# Mutating a minibinder against acylphosphatase

The target is a eukaryotic acylphosphatase: MSLVSVEYKVFGRVQGVFFRKYTAQTAKALRLVGWVKNEDDGTVVGVIQGKESSVEKMKDWLSKEGSPKSSINKCEFRNEKTIREFDFDEFIVKK

The starting binder has 64 residues: DLSGLSPEDRRLIRIQIEFIIEQTNMLRDAARGGDPLTPDETLETLEEIAKALEFIDRRIRRAQ

Predicted structure:
């Protein structure tokens, strides 16, 4: 069972629709750690780390579902890699 | 005079203005009996509007 780290960037109507709140709730339910933040360019970005199967489920959520009021145009993933230990203690929303 | 704004600043300001309009429309919809917002969601929406306005103000001040 490998642990995976991936960075993400979500494009669309994803700010001001409580996307970060739902991202944190979903990540915690999947036992993922990391963070989520709004960017000045209108995107939502962050890092998720956890079991490979949980990371894949979260990637699907970030790409296809999002928060109820959101409309996702695309989601980009970068620096996907296997890790031996977590870089974070929990999943947080960055301001 | 806004001629001192960089093309990037103009782009980011436009994004913030569109965002403020969307947030304001969401608040108006809830107030008119449309999709409701919880008190926490209402406060977050207002805080996001305030941050967007501050961002715009900073960029305009820098250009003057």
């Amino acid at each position: 069972m490998s642990l995976v780290s991936v960075e993400y960037k979500v494009f669309g109507r994803v700010q001001g629709v409580f996307f970060r709140k739902y991202t944190a709730q979903t990540a915690k339910a999947l036992r993922l750690v990391g963070w989520v933040k709004n960017e000045d360019d209108g995107t939502v970005v962050g890092v998720i780390q956890g079991k490979e199967s949980s990371v894949e489920k979260m990637k699907d959520w970030l790409s296809k579902e999002g928060s109820p009021k959101s409309s996702i145009n695309k989601c980009e993933f970068r620096n996907e890699k296997t890790i031996r230990e977590f870089d974070f203690d929990e999943f947080i929303v960055k301001k | 005079d806004l001629s001192g704004l960089s093309p990037e600043d103009r782009r980011l300001i436009r994004i913030q203005i569109e965002f403020i309009i969307e947030q304001t429309n969401m608040l108006r919809d809830a107030a008119r009996g449309g999709d409701p917002l919880t008190p926490d969601e209402t406060l977050e929406t207002l805080e996001e509007i305030a941050k967007a306005l501050e961002f715009i103000d900073r960029r305009i001040r820098r250009a003057q």

The site centres on the target loop Q15, G16, V17 and F18. Around it lie the target's basic R13, R20, K21, K69 and K95, and an acidic patch formed by D40 and D41. The binder meets this surface with two helices and their connecting loop.

All structures and binding effects here are computed, and none is measured. Each variant is compared with the template, the best design so far.

## Q23R

Problem: Is Q23R worth making in the binder?

Solution: Probably not; binding is predicted to fall. In helix 1, Q23 rests against the target's G16 and hydrogen-bonds to its backbone. With arginine, the binder cannot be placed reliably, perhaps because a longer, charged side chain fits poorly so close to the loop. Q23 stays.

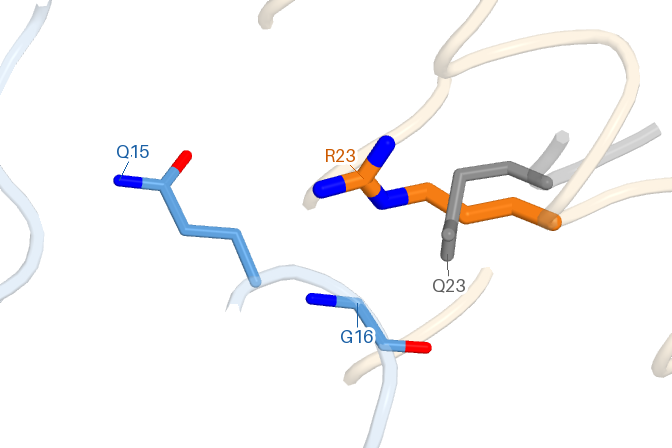
Q23R beside target Q15 and G16, with the old side chain gray, the new one orange and target residues blue. The close-ups each come from a single predicted structure, whose polar contacts are dashed; the text follows the consensus of the predictions, so the two can differ.

## E41I and F55R

Problem: Do E41I and F55R together help or hurt?

Solution: They hurt predicted binding. In helix 2, E41 lies against the target's F18, and F55 against its D40. The variant has no trustworthy bound arrangement, and this comparison cannot divide the blame between the mutations. Neither is kept.

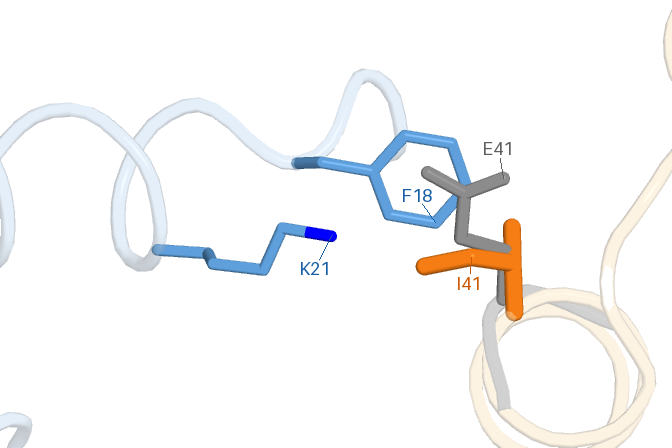
E41I near target F18 and K21, with the variant laid onto the template's pose.

## Q16K

Problem: Is binding impaired by Q16K?

Solution: Not at all; it is predicted to be greatly enhanced. In helix 1, Q16 hydrogen-bonds to the backbone of the target's D40. Lysine instead lies along D40 and forms a salt bridge with it. A side chain that can both lean on this acidic residue and complement it plausibly suits the patch better. This variant becomes the template.

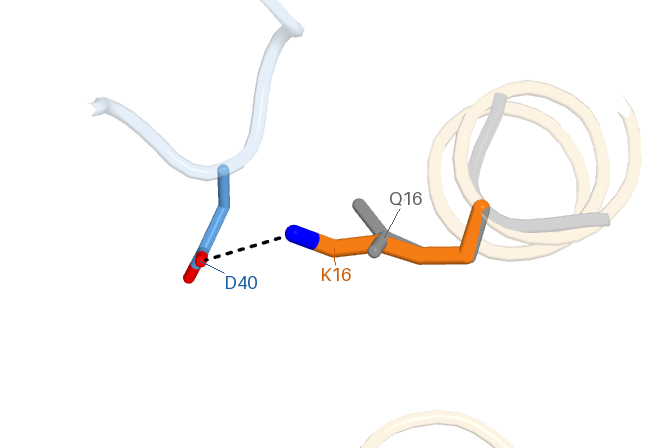
Q16K beside target D40.

## E22Q and K51D

Problem: Is the variant with E22Q and K51D a gain, a loss or neutral for binding?

Solution: A predicted gain. In helix 1, E22 only grazes the target's R13, whereas Q22 settles against it and hydrogen-bonds to the backbone of target Q15. An amide can donate a hydrogen bond, which a carboxylate cannot. In helix 2, K51 has no lasting contact, and D51 just reaches the target's K95. The contacts suggest a role for Q22, but neither mutation is tested alone. Both are carried forward.

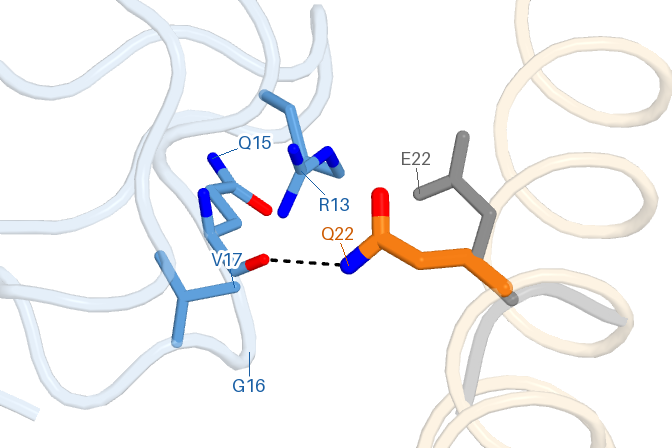
E22Q among target R13, Q15, G16 and V17.

## L12Y

Problem: Would L12Y be worthwhile?

Solution: Not for binding; little change is expected. L12 in helix 1 touches the target's D40, and tyrosine extends that contact to D41. The larger ring may gain little from such a polar surface. The template keeps L12.

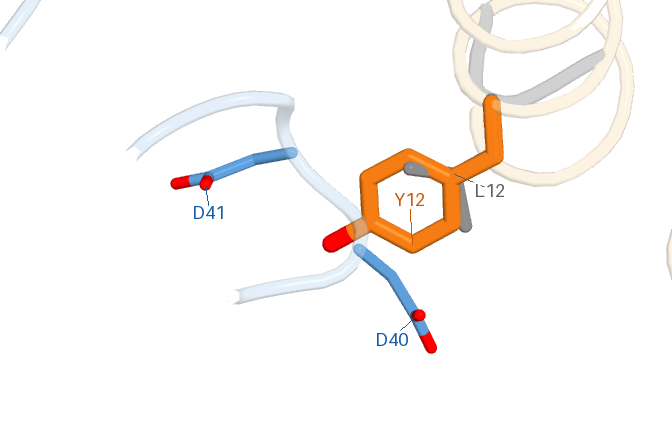
L12Y beside target D40 and D41.

## E41Y

Problem: Does E41Y help or hurt?

Solution: It hurts badly in the prediction. Tyrosine meets the target's F18, as glutamate does. Elsewhere, binder K16 picks up close contact with target D40, and binder E44 gains a salt bridge to target K21. These contacts do not explain the loss. E41 stays.

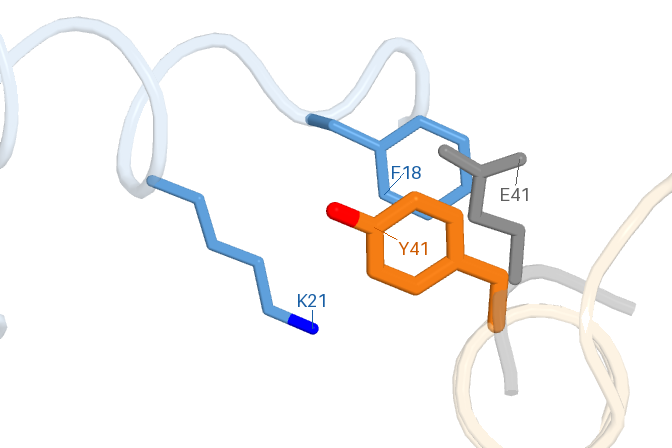
E41Y near target F18 and K21.

## I15M and E44T

Problem: Is binding impaired by I15M with E44T?

Solution: Yes, it is predicted to be severely impaired. I15 in helix 1 sits against the target's D41, while methionine only brushes its D40. In helix 2, threonine keeps E44's contact with target F18.

The binder also loses L12's contact with target D40 and the salt bridges from K16 to target D40 and from E48 to target R20. This suggests a shift across the interface, though neither mutation can be singled out. Both are dropped.

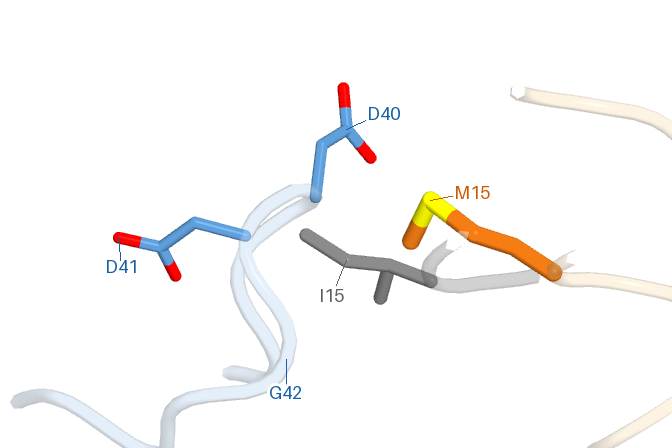
I15M near target D40, D41 and G42.

## F19E

Problem: Does F19E count as a gain, a loss or neutral for binding?

Solution: A large predicted loss. F19 in helix 1 covers the target's Q15 and G16. Glutamate reaches only Q15, and binder Q23 loses its hydrogen bond to the G16 backbone. A likely cost is the partial burial of a charge where a nonpolar side chain meets the loop. The template is unchanged.

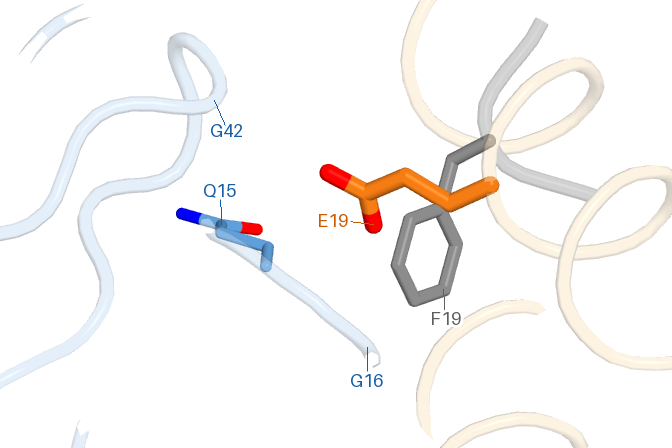
F19E near target Q15, G16 and G42.

## F19L

Problem: Is F19L worth making?

Solution: Probably, yes. A gain in binding is predicted. Leucine keeps the contact with target Q15 but not G16, while binder K16 gains close contact with target D40 and binder E44 forms a salt bridge to target R20.

Binder Q23 loses its hydrogen bond here too, so that loss alone cannot account for the F19E result. Position 19 appears to need nonpolar character more than an aromatic ring. L19 joins the template.

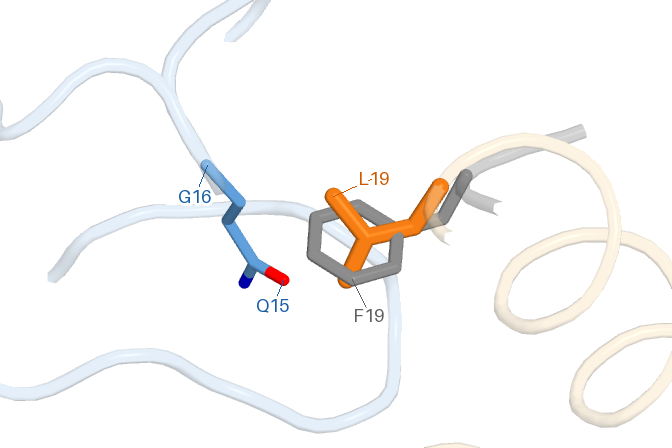
F19L beside target Q15 and G16.

## E18K

Problem: Does E18K help or hurt?

Solution: Neither, as modelled. Binder position 18, in helix 1, makes no persistent target contact with either charge. The salt bridge from binder E44 to target R20 disappears, which suggests that it contributes little. The template keeps E18.

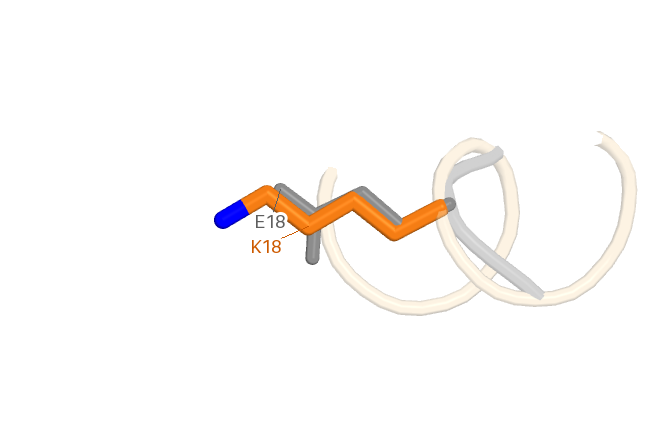
E18K, with no target residue close enough to be drawn.

## E48N

Problem: Is binding impaired by E48N?

Solution: No, it is predicted to be enhanced. In helix 2, E48 forms a salt bridge with the target's R20. Asparagine gives this up and only skims the target's G16, but binder Q23 regains its hydrogen bond to the G16 backbone. The shorter, neutral side chain may let the binder sit better on the loop, outweighing the lost charge pair. N48 is carried forward.

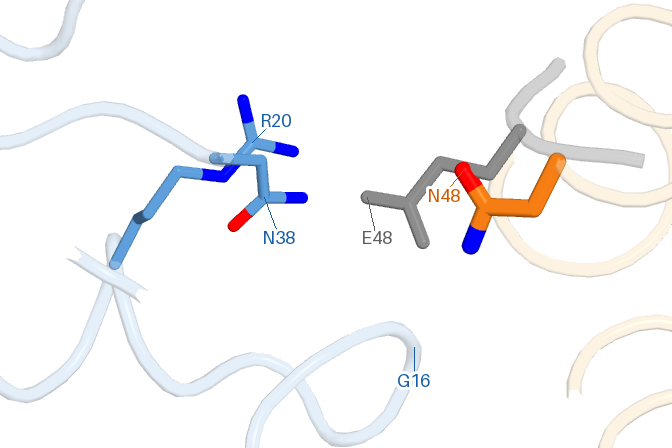
E48N near target G16, R20 and N38.

## T45W

Problem: Is T45W a gain, a loss or neutral for binding?

Solution: A large computed loss. T45 in helix 2 makes only glancing contact with the target's F18, and with tryptophan no dependable complex emerges. Light contact need not mean spare room, and the bulky ring probably crowds the target loop. T45 stays.

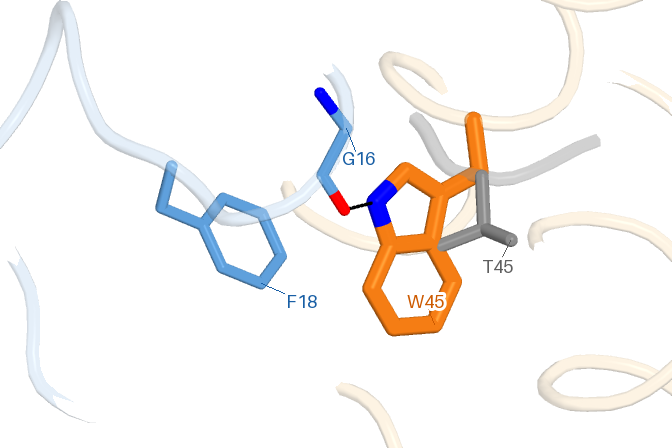
T45W beside target G16 and F18.

## F55Y

Problem: Would F55Y be worthwhile?

Solution: Not for binding, which is expected to stay about the same. Either ring rests on the target's D40 from helix 2, and the added hydroxyl finds no new partner on the target. The template keeps F55.

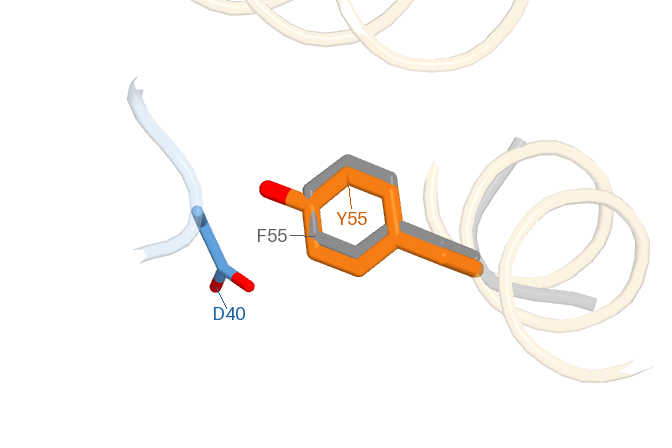
F55Y beside target D40.

## L12R and K16D

Problem: Do L12R and K16D together help or hurt?

Solution: They hurt predicted binding sharply. In the template, L12 and K16 both lean on the target's D40, with K16 adding a salt bridge. The variant's placement is too uncertain to assign contacts. Repulsion between binder D16 and the acidic patch is plausible, but L12R may also contribute. Neither is kept.

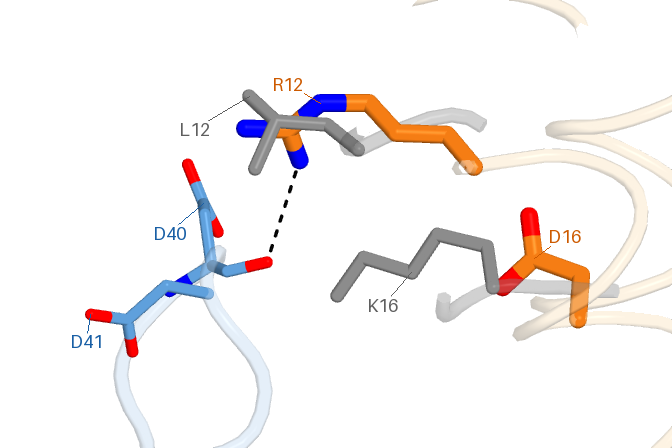
L12R and K16D near target D40 and D41.

## D35P

Problem: Is binding impaired by D35P?

Solution: No, it is predicted to be preserved. D35, in the binder's loop, forms a salt bridge with the target's K69, which proline hardly reaches. Charge pairs often add little when water competes for both partners, and that may apply here. D35 stays.

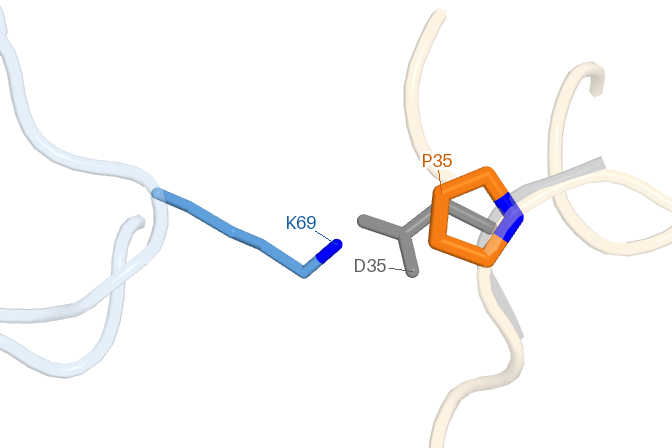
D35P beside target K69.

## K16H

Problem: Does K16H count as a gain, a loss or neutral for binding?

Solution: Neutral, in the prediction. Histidine stays against the target's D40 without lysine's salt bridge. The earlier benefit of Q16K may therefore owe much to close side-chain contact, and less to a full positive charge. The template keeps K16.

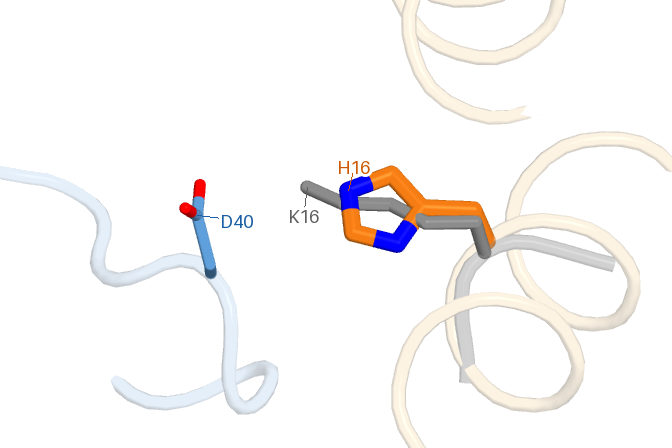
K16H beside target D40.

## P39R

Problem: Is P39R worth making?

Solution: Not for binding; no real change is expected. Position 39 sits near the start of helix 2, where neither proline nor arginine holds a contact with the target, so the new charge presumably has nothing to act on. P39 stays.

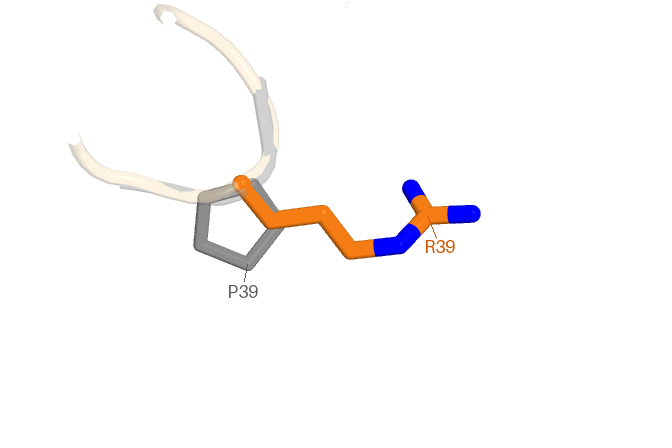
P39R, with no target residue near enough to be shown.

## E41I

Problem: Does E41I on its own help or hurt?

Solution: It hurts, with a large predicted drop. Isoleucine still touches the target's F18, but binder M26 and L37 lose their hold on that ring. The branched side chain may disturb the fit around F18. Since tyrosine also fares badly, glutamate's charge or flexibility may matter in a way the contacts do not reveal. E41 is retained.

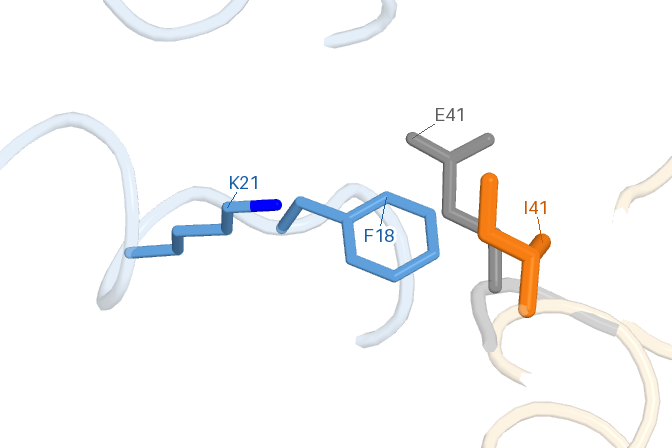
E41I near target F18 and K21.

## M26D

Problem: Is binding impaired by M26D?

Solution: Yes, it is predicted to be impaired. M26 in helix 1 lies against the target's F18, and aspartate trades this for a salt bridge with the target's R13. The charge pair apparently does not repay the loss of nonpolar contact with the ring. M26 stays.

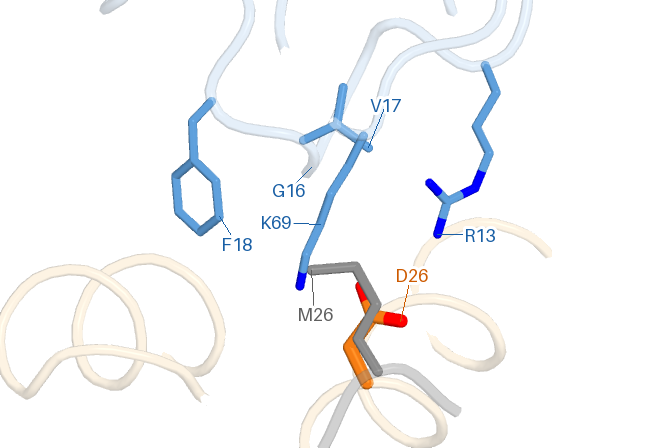
M26D among target R13, G16, V17, F18 and K69.

## What this target wants from a binder

The best design carries Q16K, F19L, E22Q, E48N and K51D. Its interface is modelled with confidence, and it is predicted to bind far better than the starting binder.

Its sequence is: DLSGLSPEDRRLIRIKIELIIQQTNMLRDAARGGDPLTPDETLETLENIADALEFIDRRIRRAQ

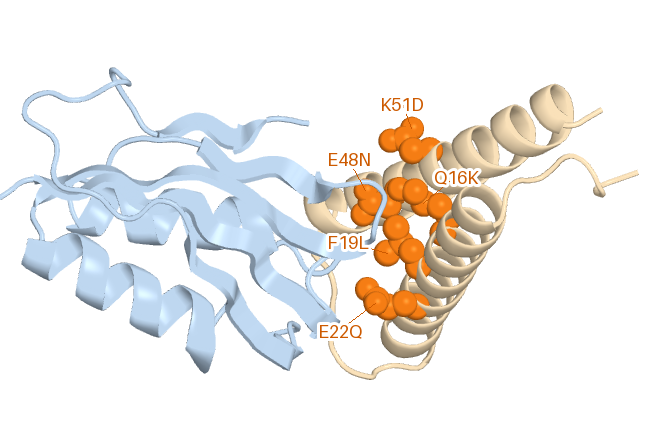
The whole final complex, with the target pale blue, the binder pale orange and side chains that differ from the start as orange spheres.

Along the target's Q15 and G16, the predictions favor uncharged binder side chains: a nonpolar leucine at 19, glutamines at 22 and 23 that hydrogen-bond to the backbone, and asparagine at 48. The evidence for Q22 comes only in combination with D51.

At the target's D40 and D41, they favor lysine or histidine at binder position 16, supported by I15, leucine or tyrosine at 12 and an aromatic ring at 55. Around the target's F18, they favor keeping the binder's M26, L37 and E41, with E44 alongside and a small residue at 45.

The changes to avoid, as modelled, are acidic residues at binder positions 19 and 26 and probably 16, arginine at 23, tryptophan at 45, and isoleucine or tyrosine at 41. Salt bridges alone are a poor guide, since those from binder positions 16, 35, 44 and 48 can each be lost without a predicted penalty. Close fit and hydrogen bonds to the target loop's backbone appear to count for more.